# Redesigning a minibinder for sugar fermentation stimulation protein B

Our target is sugar fermentation stimulation protein B, from Gammaproteobacteria.

Target sequence: MESNFIDWHPADIIAGLRKKGTSMAAESRRNGLSSSTLANALSRPWPKGEMIIAKALGTDPWVILAITLP

Starting binder sequence: SLEMIKKDIEKAKRIKPKLDRYIEIFKKKVANAGGESEADKQLDKDILEWLLEGKEKFEKFLRSLEEEKAALEEEAKNN

The predicted pose of the binder on its target:
Amino acid sequence: MESNFIDWHPADIIAGLRKKGTSMAAESRRNGLSSSTLANALSRPWPKGEMIIAKALGTDPWVILAITLP
Amino acid sequence: SLEMIKKDIEKAKRIKPKLDRYIEIFKKKVANAGGESEADKQLDKDILEWLLEGKEKFEKFLRSLEEEKAALEEEAKNN
Repeated sequence: MESNFIDWHPADIIAGLRKKGTSMAAESRRNGLSSSTLANALSRPWPKGEMIIAKALGTDPWVILAITLP
Repeated sequence: SLEMIKKDIEKAKRIKPKLDRYIEIFKKKVANAGGESEADKQLDKDILEWLLEGKEKFEKFLRSLEEEKAALEEEAKNN
């Protein structure tokens, strides 16, 4: 496989969660949030939301940090 | 390839300060646990621990990229 720095896109996050049998909405609810709240981590700075997503994906924590780099 | 490794190293160097900043954010969250539920406090502690373990892995990963770059550059010198 190629580098661990494959350029992740927000769509890749959604697909990754689907492959794990879950979704952004499901992970939002699992963490006590409304179904739509966790998705905000993809559009604005929210370190805790980002870490929740990364944990659900089962990736290293820096993978989601790479997504937000310019 | 050498170009791919160079790109990976540059990206890693940009990620490193952000990773360090997130570690500091969660250190402060754990230290200032007032007003949070016990579940939220435990989640912050788990995230911090995971970030610290991740930083060790990240530094090893970056070191391995630098070593591979040096090896590929040495191969190029043989031609």

Every structure and every effect on binding here comes from computation, not experiment.

## 1. Isoleucine 25 to arginine

We begin in the binder's first helix, changing isoleucine 25 to arginine, and the predicted effect is negative. Both side chains rest against the target's Pro47, but that nonpolar ring probably prefers a compact hydrocarbon to a flexible, charged neighbour. The starting sequence remains our working design.

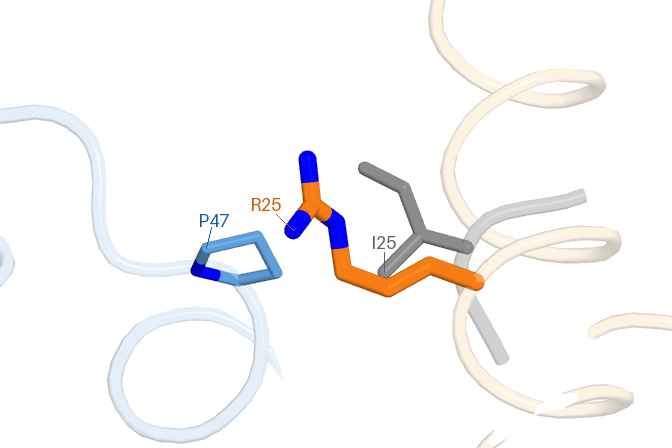
Isoleucine 25 (gray) to arginine (orange), beside target Pro47 (blue). Each close-up shows one of several predicted models, with close polar atoms joined by dashes; the description keeps to bonds found in a majority of the models.

## 2. Phenylalanine 26 to tryptophan

Next door, phenylalanine 26 to tryptophan underperforms in silico. Either ring meets target Pro47, Lys48 and Met51, so the extra bulk finds no new partner. Farther off, binder Arg14 loses target Leu69 and Pro70, suggesting that the larger ring shifts the fit.

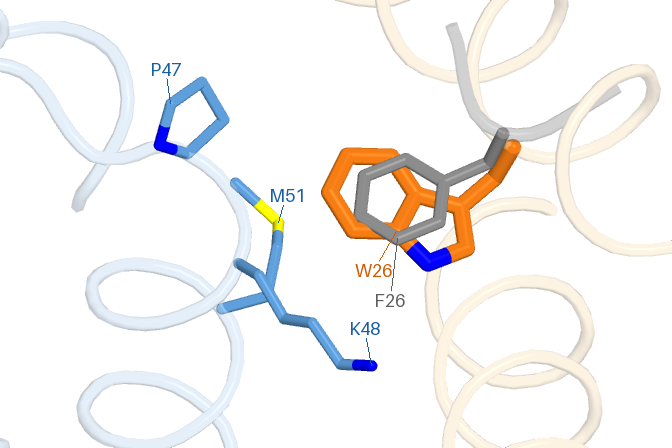
Phenylalanine 26 to tryptophan, with target Pro47, Lys48 and Met51.

## 3. Phenylalanine 58 to alanine

In the second helix, phenylalanine 58 to alanine has a negative predicted effect. The phenyl ring spans two target aromatics, Phe5 and Trp62, whereas alanine reaches only Trp62. Binder Asp8 and Lys11 also let go of Phe5, so this hydrophobic patch seems less well covered.

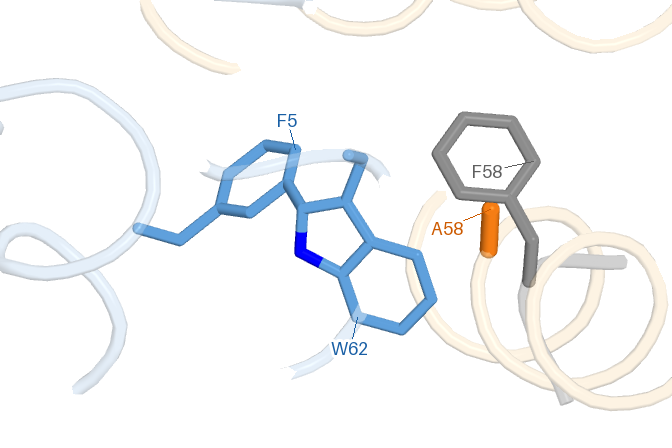
Phenylalanine 58 to alanine, with target Phe5 and Trp62.

## 4. Glycine 54 to serine

One turn back, glycine 54 to serine outperforms the working design in silico. Glycine only grazes target Pro61 and Trp62, while serine settles against both. A small side chain may fill spare room there, and serine generally suits a helix better than glycine. We carry this replacement forward.

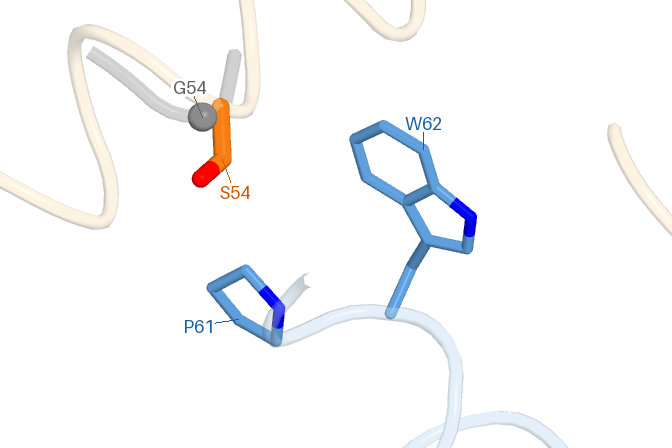
Glycine 54 to serine, with target Pro61 and Trp62.

## 5. Positions 8, 44, 50 and 58

Now we combine aspartate 8 to histidine, aspartate 44 to tryptophan, tryptophan 50 to phenylalanine and phenylalanine 58 to tryptophan. The predicted effect is strongly negative.

Position 8 trades hydrogen bonds with target Ser3 and Asn4 for bonding to Asp7. Position 44 loses its salt bridge to target Lys48, position 50 leaves target Met51, and position 58 stays on target Trp62. Much of the first helix's contact with target Phe5 also goes. We cannot single out a culprit.

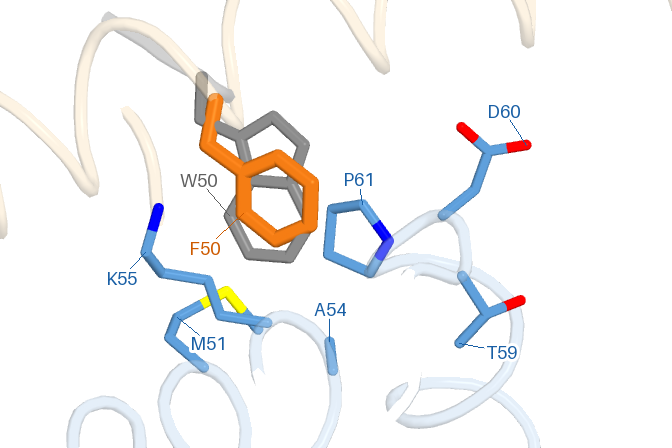
Tryptophan 50 to phenylalanine, with target Met51, Ala54, Lys55 and Pro61.

## 6. Tryptophan 50 to methionine

For tryptophan 50 to methionine, the predicted effect is neutral. Methionine keeps target Met51, Lys55 and Pro61 within reach, though it loses Ala54. Apparently a flexible hydrophobic chain can stand in for the big ring. The working design keeps tryptophan.

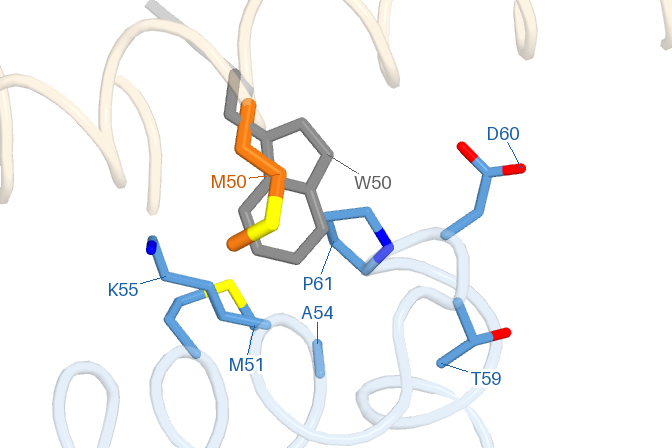
Tryptophan 50 to methionine, with target Met51, Ala54, Lys55 and Pro61.

## 7. Aspartate 8 to glutamate

Early in the first helix, aspartate 8 to glutamate matches the working design in silico. Aspartate hydrogen-bonds to target Ser3 and the backbone of Asn4, while the longer glutamate merely brushes Phe5. Perhaps those bonds add little because water competes for them. We leave aspartate in place.

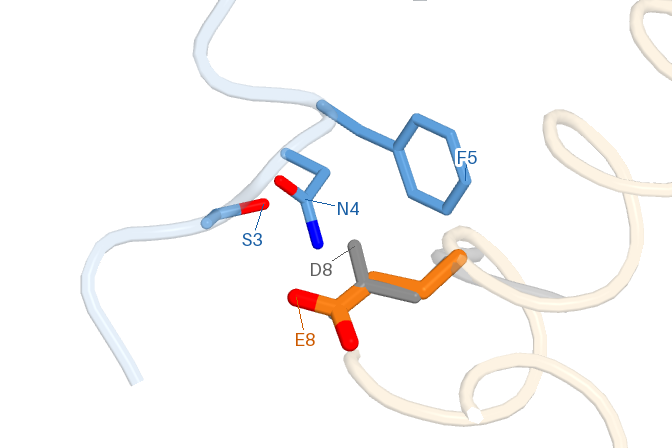
Aspartate 8 to glutamate, with target Ser3, Asn4 and Phe5.

## 8. Tryptophan 50 to phenylalanine

What about tryptophan 50 to phenylalanine alone? This mutant underperforms in silico. Both rings touch target Met51, Ala54, Lys55 and Pro61, so the contacts don't explain it. Nor is smaller size a sufficient reason, since methionine is tolerated.

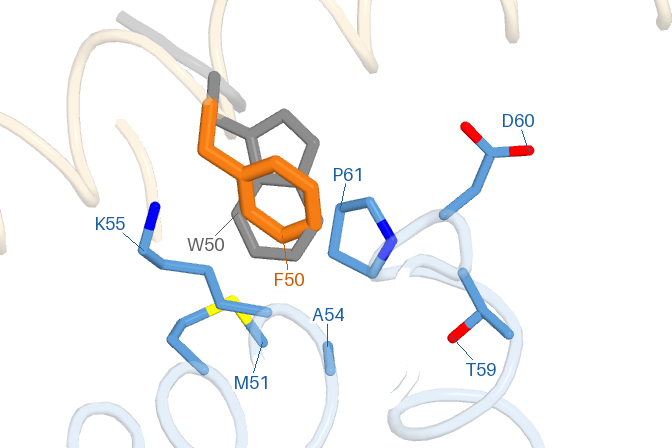
Tryptophan 50 to phenylalanine, near target Met51, Ala54, Lys55 and Pro61.

## 9. Positions 12, 26, 43 and 61

This mutant joins alanine 12 to leucine, phenylalanine 26 to arginine, leucine 43 to isoleucine and phenylalanine 61 to tyrosine. It underperforms by a wide margin in silico.

Beforehand, binder Ala12 and Phe61 touch target Phe5, while binder Phe26 and Leu43 lie against target Lys48. Afterwards, the binder cannot be placed reliably, so we have no new contacts to read. Disturbing both patches at once may be too much.

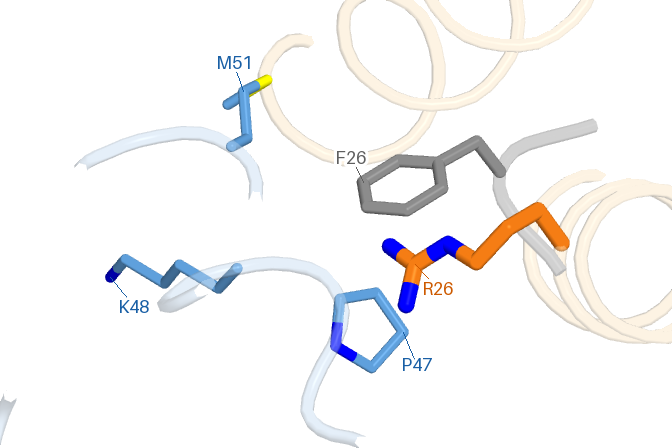
Phenylalanine 26 to arginine, with target Pro47, Lys48 and Met51.

## 10. Aspartate 40 to glutamine

Early in the second helix, aspartate 40 to glutamine is neutral in silico. Aspartate hardly reaches target Lys48, whereas glutamine hydrogen-bonds to it and to the backbone of target Asn31. The new bonds may only repay the cost of shedding water and a charge. We keep aspartate.

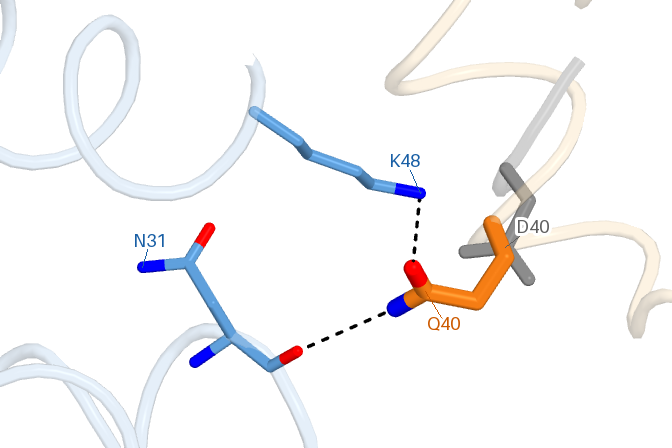
Aspartate 40 to glutamine, with target Asn31 and Lys48.

## 11. Positions 4, 17, 50 and 56

Here we take methionine 4 to isoleucine, proline 17 to threonine, tryptophan 50 to methionine and glutamate 56 to proline. The predicted effect is positive.

Position 4 moves from target Glu2 to Met1 and Ser3, and binder Met50 keeps the tryptophan's partners. Positions 17 and 56 make no lasting target contact, though removing or adding proline could reshape a helix. Elsewhere, binder Lys18 gains a salt bridge to target Glu50, and binder Ile15 and Ile25 pick up target Trp62 and Pro47, respectively. The credit belongs to the group, and all four enter the working design.

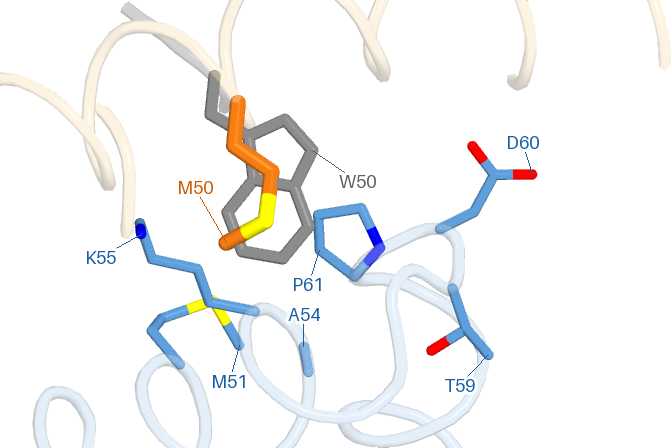
Tryptophan 50 to methionine, near target Met51, Ala54, Lys55 and Pro61.

## 12. Positions 33, 50, 54 and 58

Next come alanine 33 to proline, methionine 50 to phenylalanine, serine 54 to glycine and phenylalanine 58 to tyrosine. Together, their predicted effect is neutral.

Binder Pro33 sits in a loop off the interface. Position 50 adds target Asp60, position 54 loosens from target Pro61, and position 58 retains target Trp62. Gains and losses may cancel, and we adopt none of these replacements.

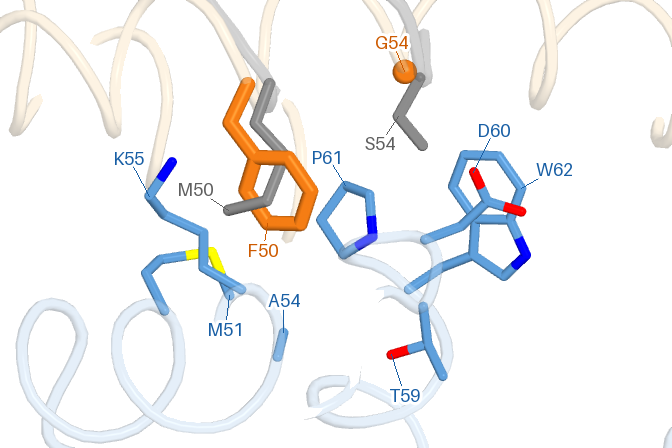
Methionine 50 to phenylalanine and serine 54 to glycine, with target Met51, Asp60, Pro61 and Trp62.

## 13. Aspartate 44 to glutamate

With aspartate 44 to glutamate, the prediction is essentially unchanged. Either acid forms the salt bridge to target Lys48, which suggests that charge matters more here than length. Aspartate stays.

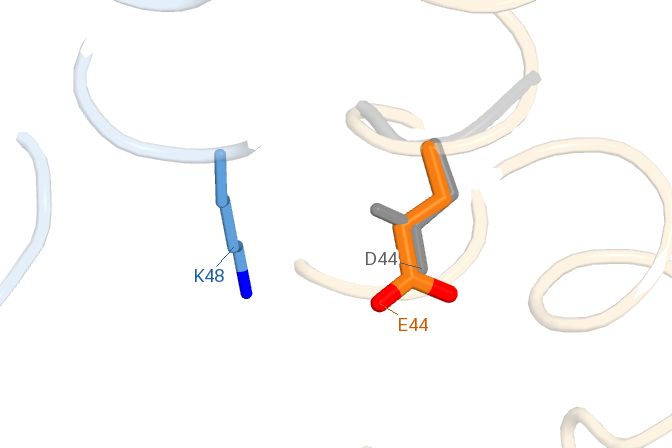
Aspartate 44 to glutamate, with target Lys48.

## 14. Serine 54 to glycine

On its own, serine 54 to glycine draws level with the working design in silico. The contact with target Pro61 disappears, leaving only a faint touch on Trp62. Serine's earlier advantage therefore seems to depend on the surrounding sequence. We retain it.

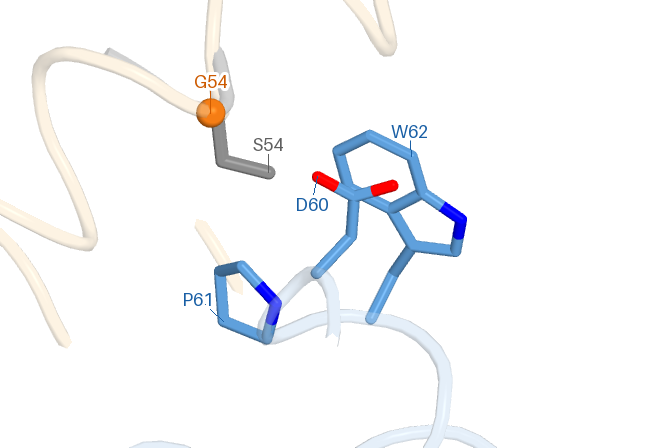
Serine 54 to glycine, with target Asp60, Pro61 and Trp62.

## 15. Serine 54 to isoleucine

At the same spot, serine 54 to isoleucine has a strongly negative predicted effect. Isoleucine reaches target Trp62 as well as Pro61, but binder Ile4 and Asp8 lose contacts around target Ser3 and Asn4. Where glycine and serine both fit, a bulky branched chain may wedge the partners apart.

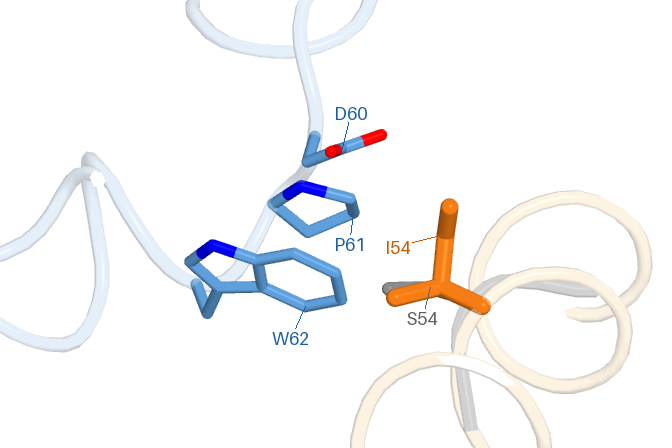
Serine 54 to isoleucine, with target Asp60, Pro61 and Trp62.

## 16. Positions 18, 22, 47 and 65

We now combine lysine 18 to glutamate, tyrosine 22 to phenylalanine, isoleucine 47 to glycine and leucine 65 to methionine. The mutant underperforms in silico.

Reversing the charge at position 18 removes the salt bridge to target Glu50 and hydrogen bonds to target Leu65 and Thr68. Without its hydroxyl, position 22 also stops hydrogen-bonding to Glu50. Position 47 nearly loses target Met51, while position 65 keeps target Asn4. Any of these losses could contribute.

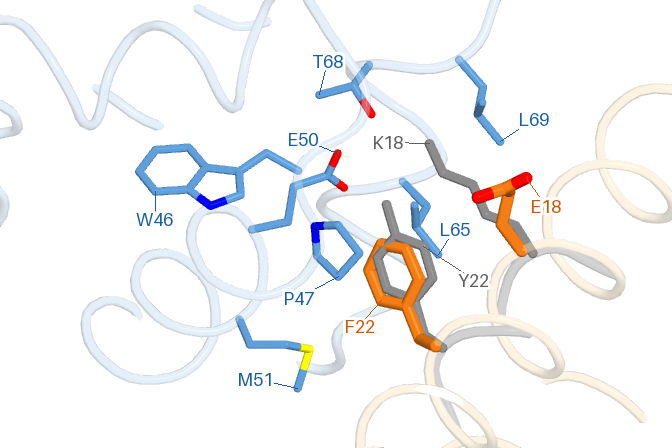
Tyrosine 22 to phenylalanine and lysine 18 to glutamate, with target Pro47, Glu50, Leu65 and Thr68.

## What this target wants

Our best design is mutant 11, which far outperforms the start in silico and has a confidently predicted interface. It carries Ile4, Thr17, Met50, Ser54 and Pro56.

Final binder sequence: SLEIIKKDIEKAKRIKTKLDRYIEIFKKKVANAGGESEADKQLDKDILEMLLESKPKFEKFLRSLEEEKAALEEEAKNN

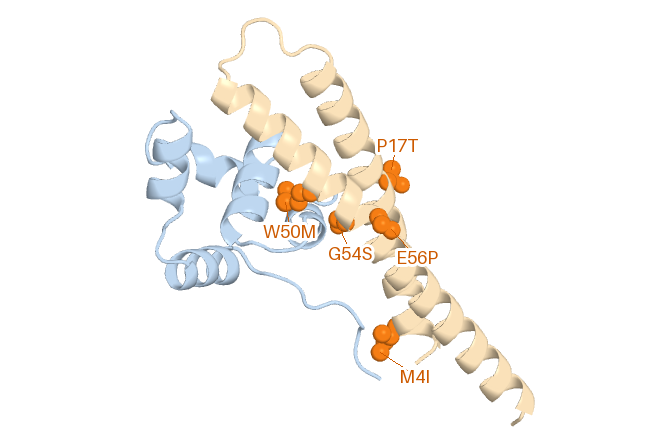
The final complex, with the target pale blue, the binder pale orange and side chains that differ from the start as orange spheres.

The predictions favor a hydrophobic face spread across both helices. Binder Tyr22, Ile25, Phe26, Ile47 and Leu51 cover the region around target Pro47 and Met51, while binder Ala12, Ile15, Phe58 and Phe61 cover target Phe5 and Trp62. Position 50 does well with methionine or tryptophan, and position 54 should stay small.

Around that face, the favored models pair an acid at position 44 with target Lys48, and binder Lys18 and Tyr22 with target Glu50, although no single replacement tests the loss of those pairings.

The predictions discourage arginine at binder position 25, tryptophan at 26, alanine at 58, a lone tryptophan-to-phenylalanine swap at 50 and especially isoleucine at 54. Overall, they appear to favor nonpolar side chains of fitting size over extra hydrogen bonds at the edge.